The starting design is a nanobody that sits side-on against the AsnC/Lrp ligand-binding domain of a transcription regulator from Nanoarchaeota.

Target: MIEAYILVNVKPGKEKDLVENLTKEIGNSLISADIVYGEYDVILKVRIESFNELRNTVVEKIRKLDYVERTITLIVAS

Starting nanobody: DVQLQESGGGLVQAGGSLRLSCAASGSVSDFIAMGWWRQAPGKEREFVARIVSSGDTNLADSVKGRFTISIDSAENTLALQMNRLKPEDTAVYYCFAIGYRTYWGQGTQVTVSS

The two are predicted to dock like this:
């Protein structure tokens, strides 16, 4: 299992839409979701089986949403 | 800020039942979702159950048919009814709630003896 943080920028006002979508789509992997102030709008923490699954199942689903502008993935060092 | 308080954990014999509750300092209907994760000794946390604001539920395969998640509007609590408990259900059970951020409870111990 791998844990990662994903920092996301969304169009203004879409922060809750992102959190709601991800709760439904990846909820079993979603440890936490926080709407924040600062350079990024939402911080996600996920736990998933592999790097490939993180990229292909979680990060790509996030990036495909039309209101997502930017993502950065930080993998938790063990 | 929101605080979550779990209750209802304890020691129970295999085949028995427990009902966990999670009280929130705000209205439980205001969250996008609420649910439970658990962590057994020496294991990673695992998802147990989630209920979203629409009322839809999702349960882990290992607990389907035995556990039920619900909102208790009268008590303003999230509940987890756990039936036909097995020793492998022994864990600390953590309540979570998703609003503008994710809130976690401190956890409640459930121990299922043979």
């Amino acid at each position: 299992m791998i844990e990662a943080y994903i920092l996301v920028n969304v169009k203004p006002g879409k922060e809750k839409d992102l959190v709601e979508n991800l709760t439904k789509e990846i909820g079993n992997s979603l440890i936490s979701a926080d709407i924040v102030y600062g350079e990024y709008d939402v911080i996600l923490k996920v736990r998933i089986e592999s790097f490939n699954e993180l990229r292909n199942t979680v990060v790509e689903k996030i990036r495909k949403l039309d209101y997502v502008e930017r993502t950065i993935t930080l993998i938790v060092a063990s | 800020d929101v605080q979550l308080q779990e209750s209802g954990g304890g020691l129970v014999q295999a085949g028995g039942s427990l009902r966990l509750s999670c009280a929130a300092s705000g209205s439980v209907s205001d969250f996008i979702a609420m649910g439970w994760w658990r962590q057994a000794p020496g294991k990673e946390r695992e998802f147990v159950a989630r209920i979203v604001s629409s009322g839809d539920t999702n349960l882990a395969d290992s607990v389907k048919g035995r556990f039920t998640i619900s909102i208790d509007s009268a008590e303003n609590t999230l509940a987890l009814q756990m039936n036909r408990l097995k020793p492998e259900d022994t864990a600390v059970y953590y309540c979570f709630a998703i609003g503008y951020r994710t809130y976690w409870g401190q956890g409640t111990q459930v121990t299922v003896s043979s």

Numbering is sequential along each chain. CDR3 runs beside a target strand, with binder Y100 and T102 pairing backbone to backbone with target I35 and A33. CDR1 and CDR2 face a helical patch, where binder I32 rests on target V19 and E20, and binder R50 and N58 hydrogen-bond to the target's G27 backbone and N28. In the framework, W37 and W104 cover target I31, and E44 forms a salt bridge with target R47. All structures and shifts in binding here are computed, not measured.

The first variant is Y100->F in CDR3, which, per the model, probably does not alter affinity. Both residues make the same backbone hydrogen bond to target I35, so the tyrosine hydroxyl seems dispensable. The starting design remains the current lead.

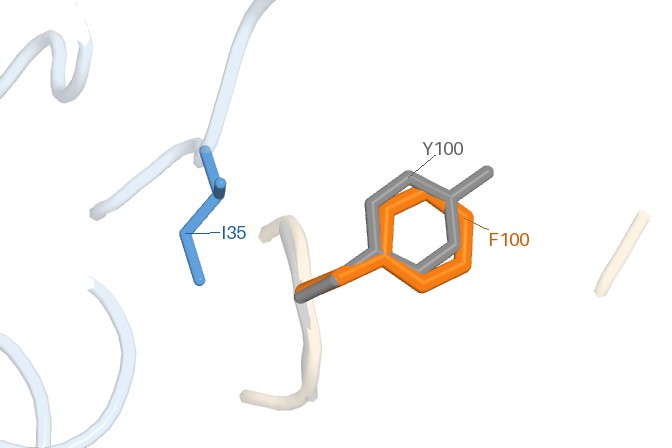
Y100->F beside target I35, with the old side chain gray, the new one orange and target residues blue. These views use one predicted model apiece and draw its polar contacts as dashes; the text goes by what most predictions agree on, which may be fewer bonds.

With R50->F in CDR2 and I98->L in CDR3, the binder is a weaker predicted hit than the current lead. R50 lies over target T23 and G27 and hydrogen-bonds to the G27 backbone, which a phenyl ring cannot do. Binder I98 only grazes target V19 and T23. The variant has no reliable placement, so the lost bond is just a plausible cause. Neither change stays.

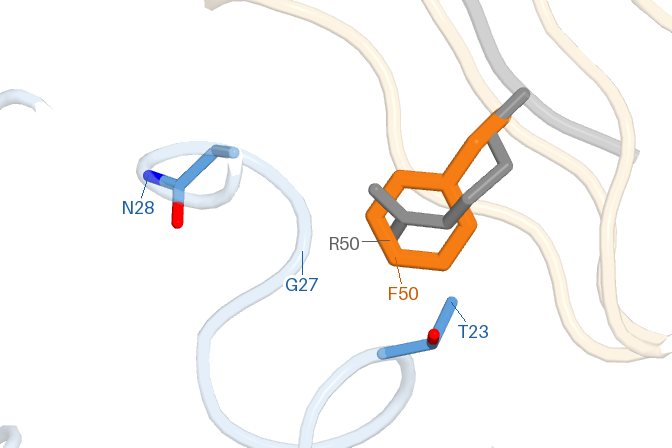
R50->F with target T23, G27 and N28.

According to the structural model, combining I32->P in CDR1 with Y100->I and T102->K in CDR3 decreases binding. The old residues contact target V19 and E20, I35, and S32 through D34, respectively, and the new ones cannot be positioned with confidence. Proline may distort CDR1, and lysine lacks the threonine hydroxyl that bonds to the target's A33 backbone. The set is dropped.

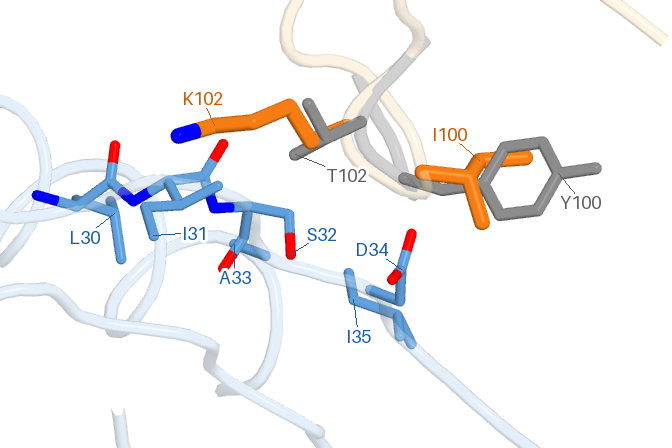
T102->K and Y100->I overlaid on the earlier pose, with target L30 through I35.

Under R101->N and T102->P, both in CDR3, the interface is expected to weaken. In the current lead, R101 leans on target D34 and T102 pairs with target A33. Proline has no backbone NH to donate, so it probably disrupts that pairing, though the pose is too uncertain to check and R101->N may contribute. Both are discarded.

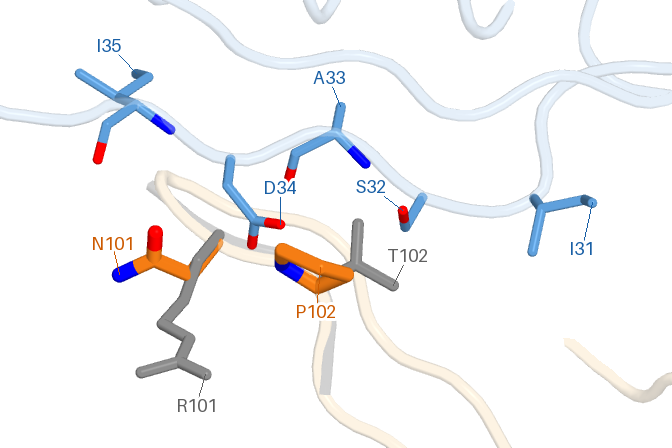
T102->P and R101->N overlaid on the earlier pose, with target I31 through I35.

Next come D30->E in CDR1, V52->D in CDR2 and Y100->N in CDR3, which together probably boost affinity, per the model. V52 only skims target T23, whereas D52 forms a salt bridge with target K24. N100 keeps the backbone bond to target I35, and position 30 has no consistent contact either way. Binder A33 also settles against target T23, and binder E44 against target R47. The charge pair is a tempting explanation, but it is not tested alone. All three changes enter the current lead.

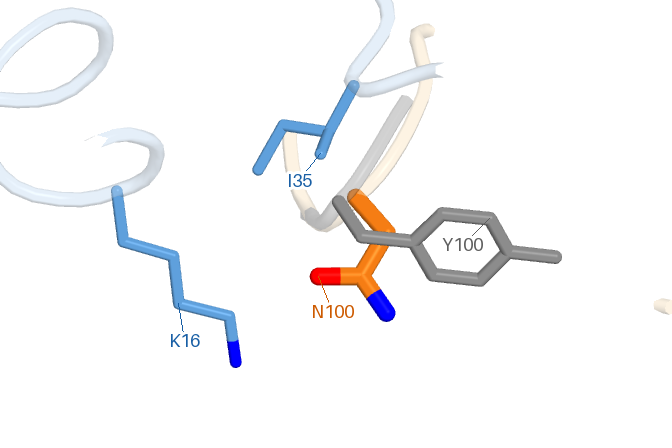
Y100->N with target K16 and I35.

The binder with A33->S in CDR1 and S53->K in CDR2 is a stronger predicted hit. Position 33 rests against target T23 before and after, and position 53 still only brushes target E20, while binder W37 gains contact with target S29. Lysine near glutamate may help electrostatically, but the contacts offer no clear explanation. Both changes carry forward.

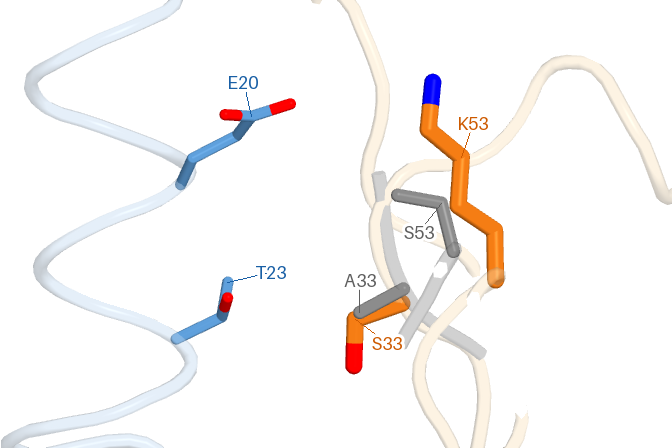
A33->S and S53->K with target E20 and T23.

According to the structural model, D52->Y, I98->L and N100->F together sharply decrease binding. Tyrosine gives up the salt bridge to target K24, and phenylalanine cannot make the hydrogen bond that N100 now has with target K16. Binder I98 lightly touches target V19, T23, L30 and A33. No dependable pose emerges to separate these effects, and the current lead stands.

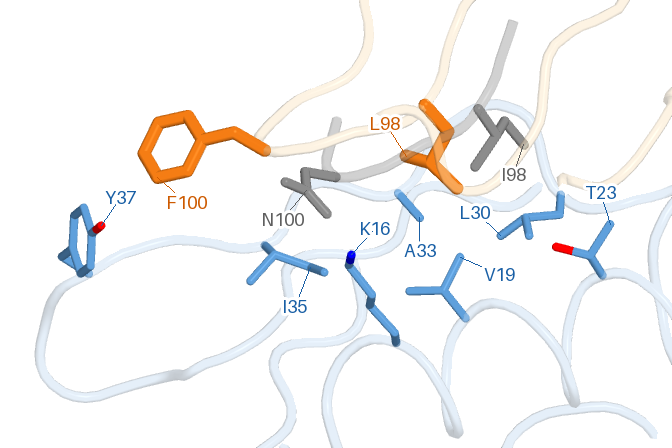
N100->F and I98->L with target residues including K16, V19, T23, L30 and I35.

Under S33->Y alone, the modelled interface becomes much weaker, and the change is rejected. Binder S33 sits directly against target T23, as alanine does before it. The tyrosine variant finds no convincing fit, which suggests that this spot against the helix has room only for a small side chain.

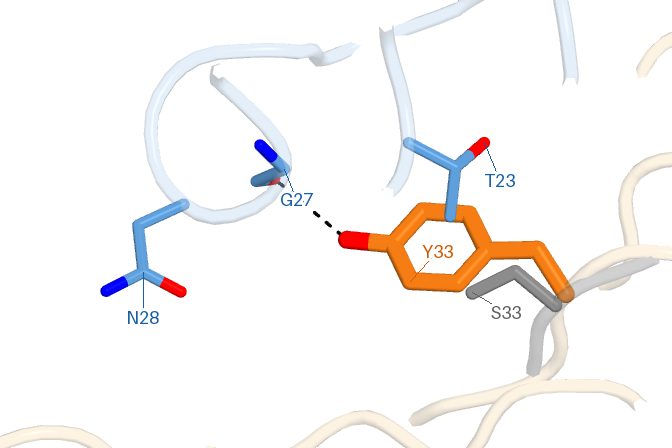
S33->Y with target T23, G27 and N28.

Per the model, I32->R, I98->T and N100->Y probably lower affinity by a large margin. A long, charged side chain replaces the one resting on target V19 and E20, a polar one replaces I98 near target L30, and the asparagine bonded to target K16 is gone. Placement is unreliable, so any of these could be responsible. None is kept.

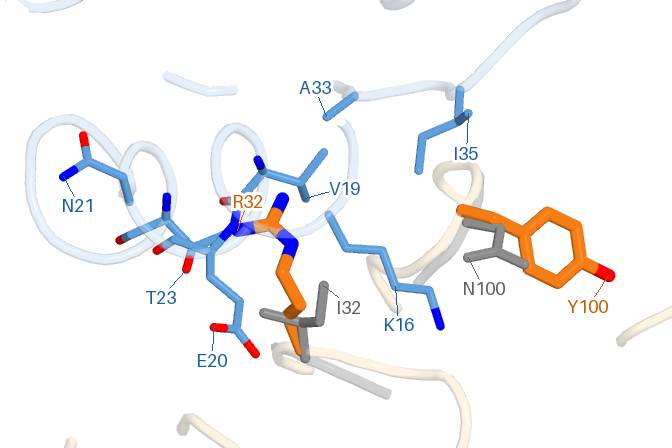
N100->Y and I32->R overlaid on the earlier pose, with target residues including K16, V19, E20 and I35.

The binder with just N58->D in CDR2 is a far weaker predicted hit, so N58 stays. It hydrogen-bonds to target N28 in the current lead, while the aspartate variant cannot be placed reliably. The side chains are nearly the same shape, so the likely problem is the lost amide donor or the added negative charge.

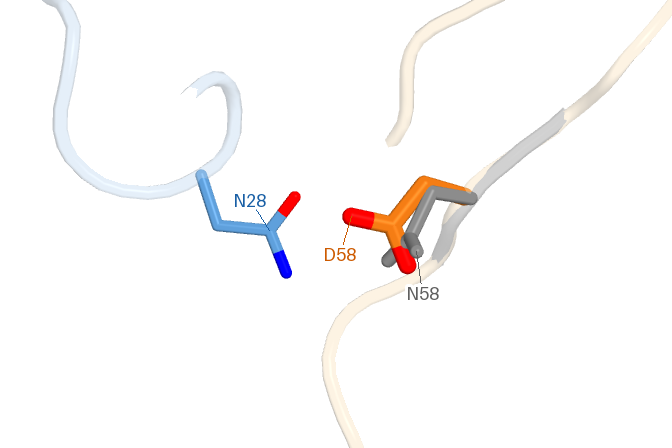
N58->D overlaid on the earlier pose, with target N28.

According to the structural model, I32->F, R50->D and N100->Y greatly decrease binding. Binder R50 now hydrogen-bonds to the backbone of target T23 and K24, and a short, acidic side chain is a poor partner for backbone carbonyls. Rings also replace the residues contacting target V19, E20 and K16. With no trustworthy pose, the causes stay entangled, and the set is discarded.

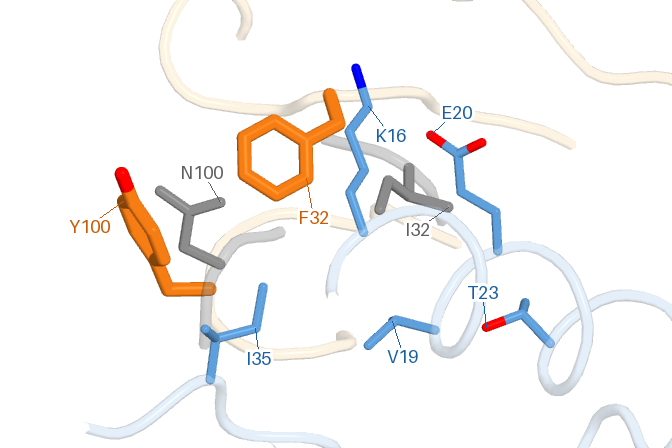
N100->Y and I32->F with target K16, V19, E20, T23 and I35.

Under N100->V, the interface is predicted to be neither stronger nor weaker. Valine loses the hydrogen bond to target K16 but retains the backbone bond to target I35. That suggests the K16 bond is optional, and that losing it does not by itself explain the earlier drops. The current lead keeps N100.

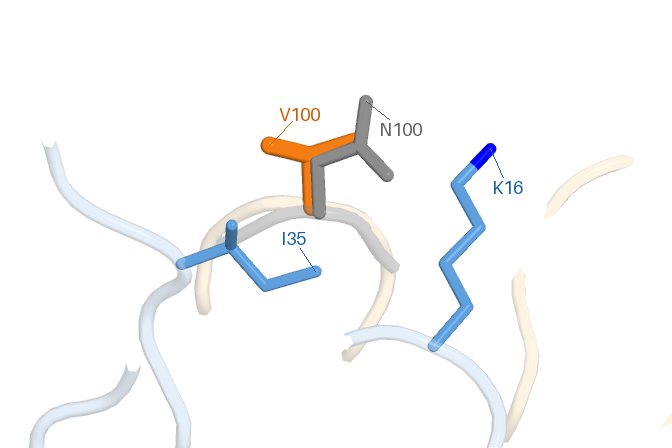
N100->V with target K16 and I35.

Per the model, F31->L in CDR1 with N58->D and N100->F probably lowers affinity steeply. Position 31 has no steady contact either way. D58 merely grazes target N28 instead of bonding to it, and F100 keeps only the backbone bond to target I35. Binder I32 gains target K16, while binder W37 loses target S29. Since N58->D alone causes a large predicted drop, it could account for this one. The variant is dropped.

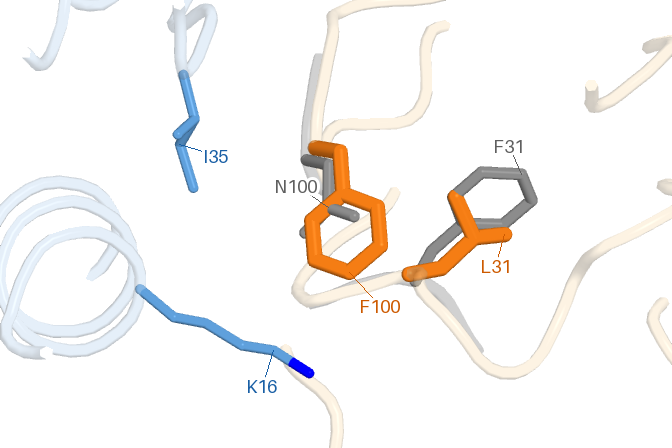
N100->F and F31->L with target K16 and I35.

The binder with I32->N is a comparable predicted hit to the current lead. The side chain's contacts shift from target V19 and E20 to E20 and T23. Binder R50 and N58 gain contacts with target N28, and binder I98 with target L30, while N100 loses its bond to target K16. These trades may cancel, so position 32 apparently need not be hydrophobic. I32 is retained.

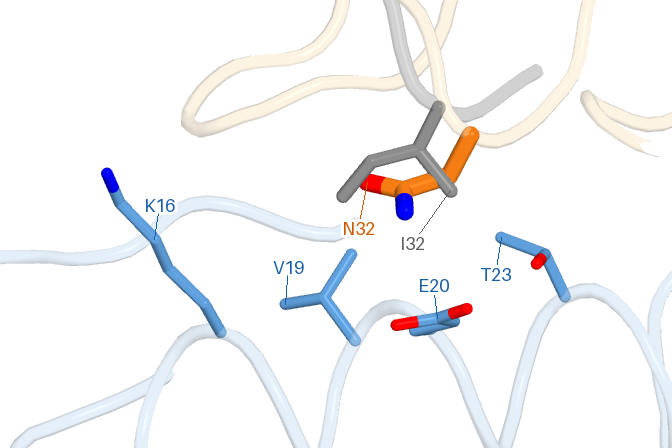
I32->N with target K16, V19, E20 and T23.

According to the structural model, S54->W in CDR2 increases binding. Serine makes no lasting contact, whereas tryptophan spreads across target E20, T23 and K24, plausibly covering the nonpolar parts of their side chains. Binder I32 gains target K16, and binder R50 bonds to target N28. Binder D52 trades its K24 salt bridge for contact with target T23, while binder S33 and W37 lose target T23 and S29, respectively. The added surface seems to outweigh those losses, and W54 joins the current lead.

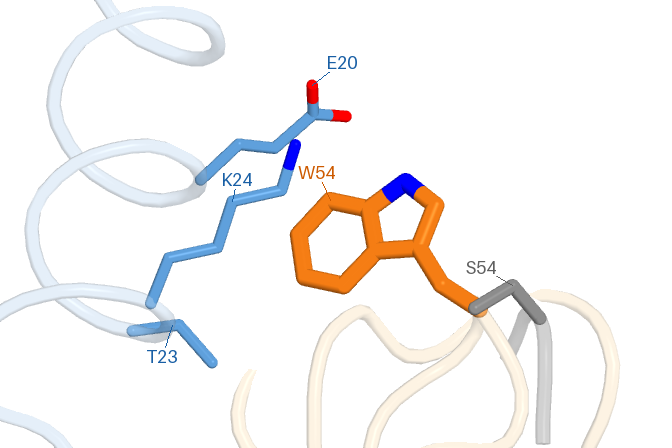
S54->W with target E20, T23 and K24.

Under F31->L alone, the modelled interface becomes stronger. Neither side chain steadily touches the target, but neighboring binder E30 gains a hydrogen bond from its backbone to target K16. The benefit may be indirect, through the shape of CDR1. The change carries forward, a reminder that one member of a losing combination can still be useful.

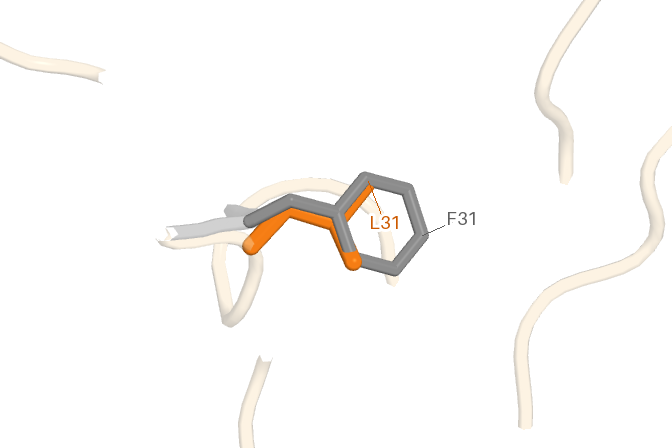
F31->L, with no target residue close enough to draw.

Per the model, E30->P with I32->L probably lowers affinity substantially. P30 only skims target K16, without the backbone bond. L32 keeps target V19 and E20 but loses K16 and T23. Binder N100 also loses its K16 bond, although binder S33 regains target T23. CDR1 appears to sit less snugly on the helix, and neither change is kept.

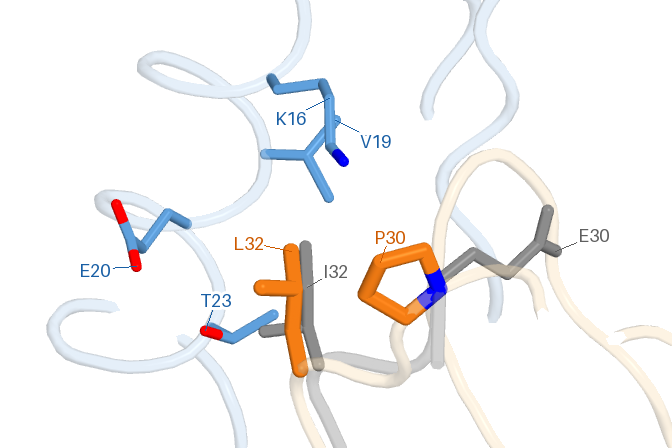
I32->L and E30->P with target K16, V19, E20 and T23.

The binder with I98->L and T102->Y is a far weaker predicted hit. In the current lead, I98 nestles against target L30, and T102 contacts target S32 through D34. Tyrosine may be too bulky for that strand pairing, and leucine branches differently from isoleucine, but no credible pose is available to tell which matters. Both are dropped.

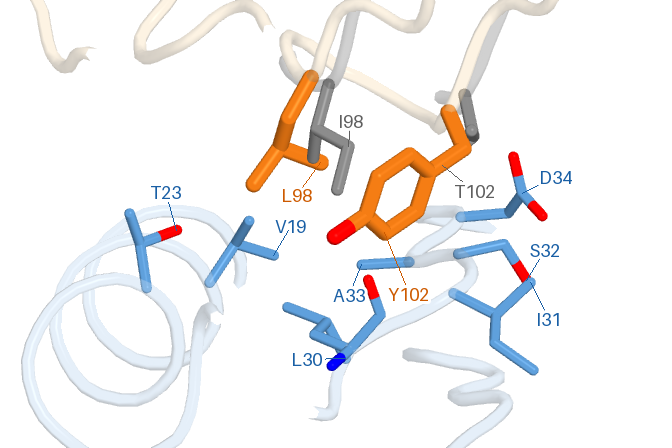
T102->Y and I98->L overlaid on the earlier pose, with target V19, T23 and L30 through D34.

The best design overall carries D30->E, F31->L, A33->S, V52->D, S53->K, S54->W and Y100->N. It has a confidently modelled interface and is predicted to bind far better than the start.

Final nanobody: DVQLQESGGGLVQAGGSLRLSCAASGSVSELISMGWWRQAPGKEREFVARIDKWGDTNLADSVKGRFTISIDSAENTLALQMNRLKPEDTAVYYCFAIGNRTYWGQGTQVTVSS

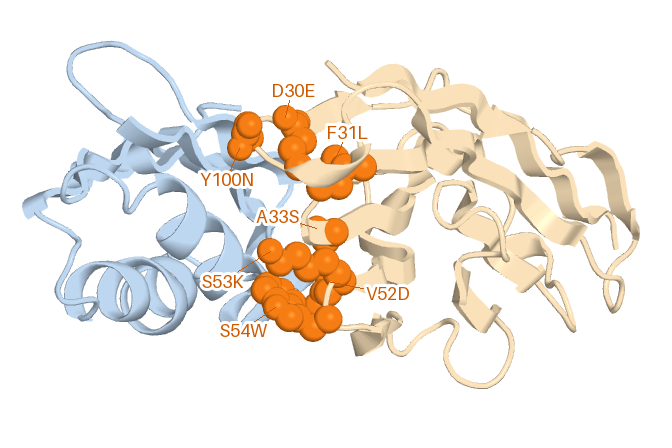
The whole final complex, with the target pale blue, the binder pale orange and the changed side chains as orange spheres.

So what does this target want? Along its strand, the predictions favor backbone pairing from binder positions 100 and 102. Position 100 tolerates different side chains, with valine matching asparagine and phenylalanine matching tyrosine. T102 and I98 look worth keeping, since every variant replacing either fares worse, though always alongside other changes. The framework contacts persist but go untested: W37 and W104 on target I31, F47 on target N28, and E44 and R45 pairing with target R47 and E3.

On the helical patch, the predictions favor a large aromatic at binder 54, a small residue at 33, isoleucine or asparagine at 32, and leucine over phenylalanine at 31. The best design also uses R50 to hydrogen-bond with the target's T23 backbone and N28, K53 to form a salt bridge with target E20, and the E30 backbone to reach target K16. The clearest things to avoid are tyrosine at binder 33 and aspartate at 58. On weaker evidence from combined changes, the predictions also disfavor replacing R50 or putting proline at 30, 32 or 102.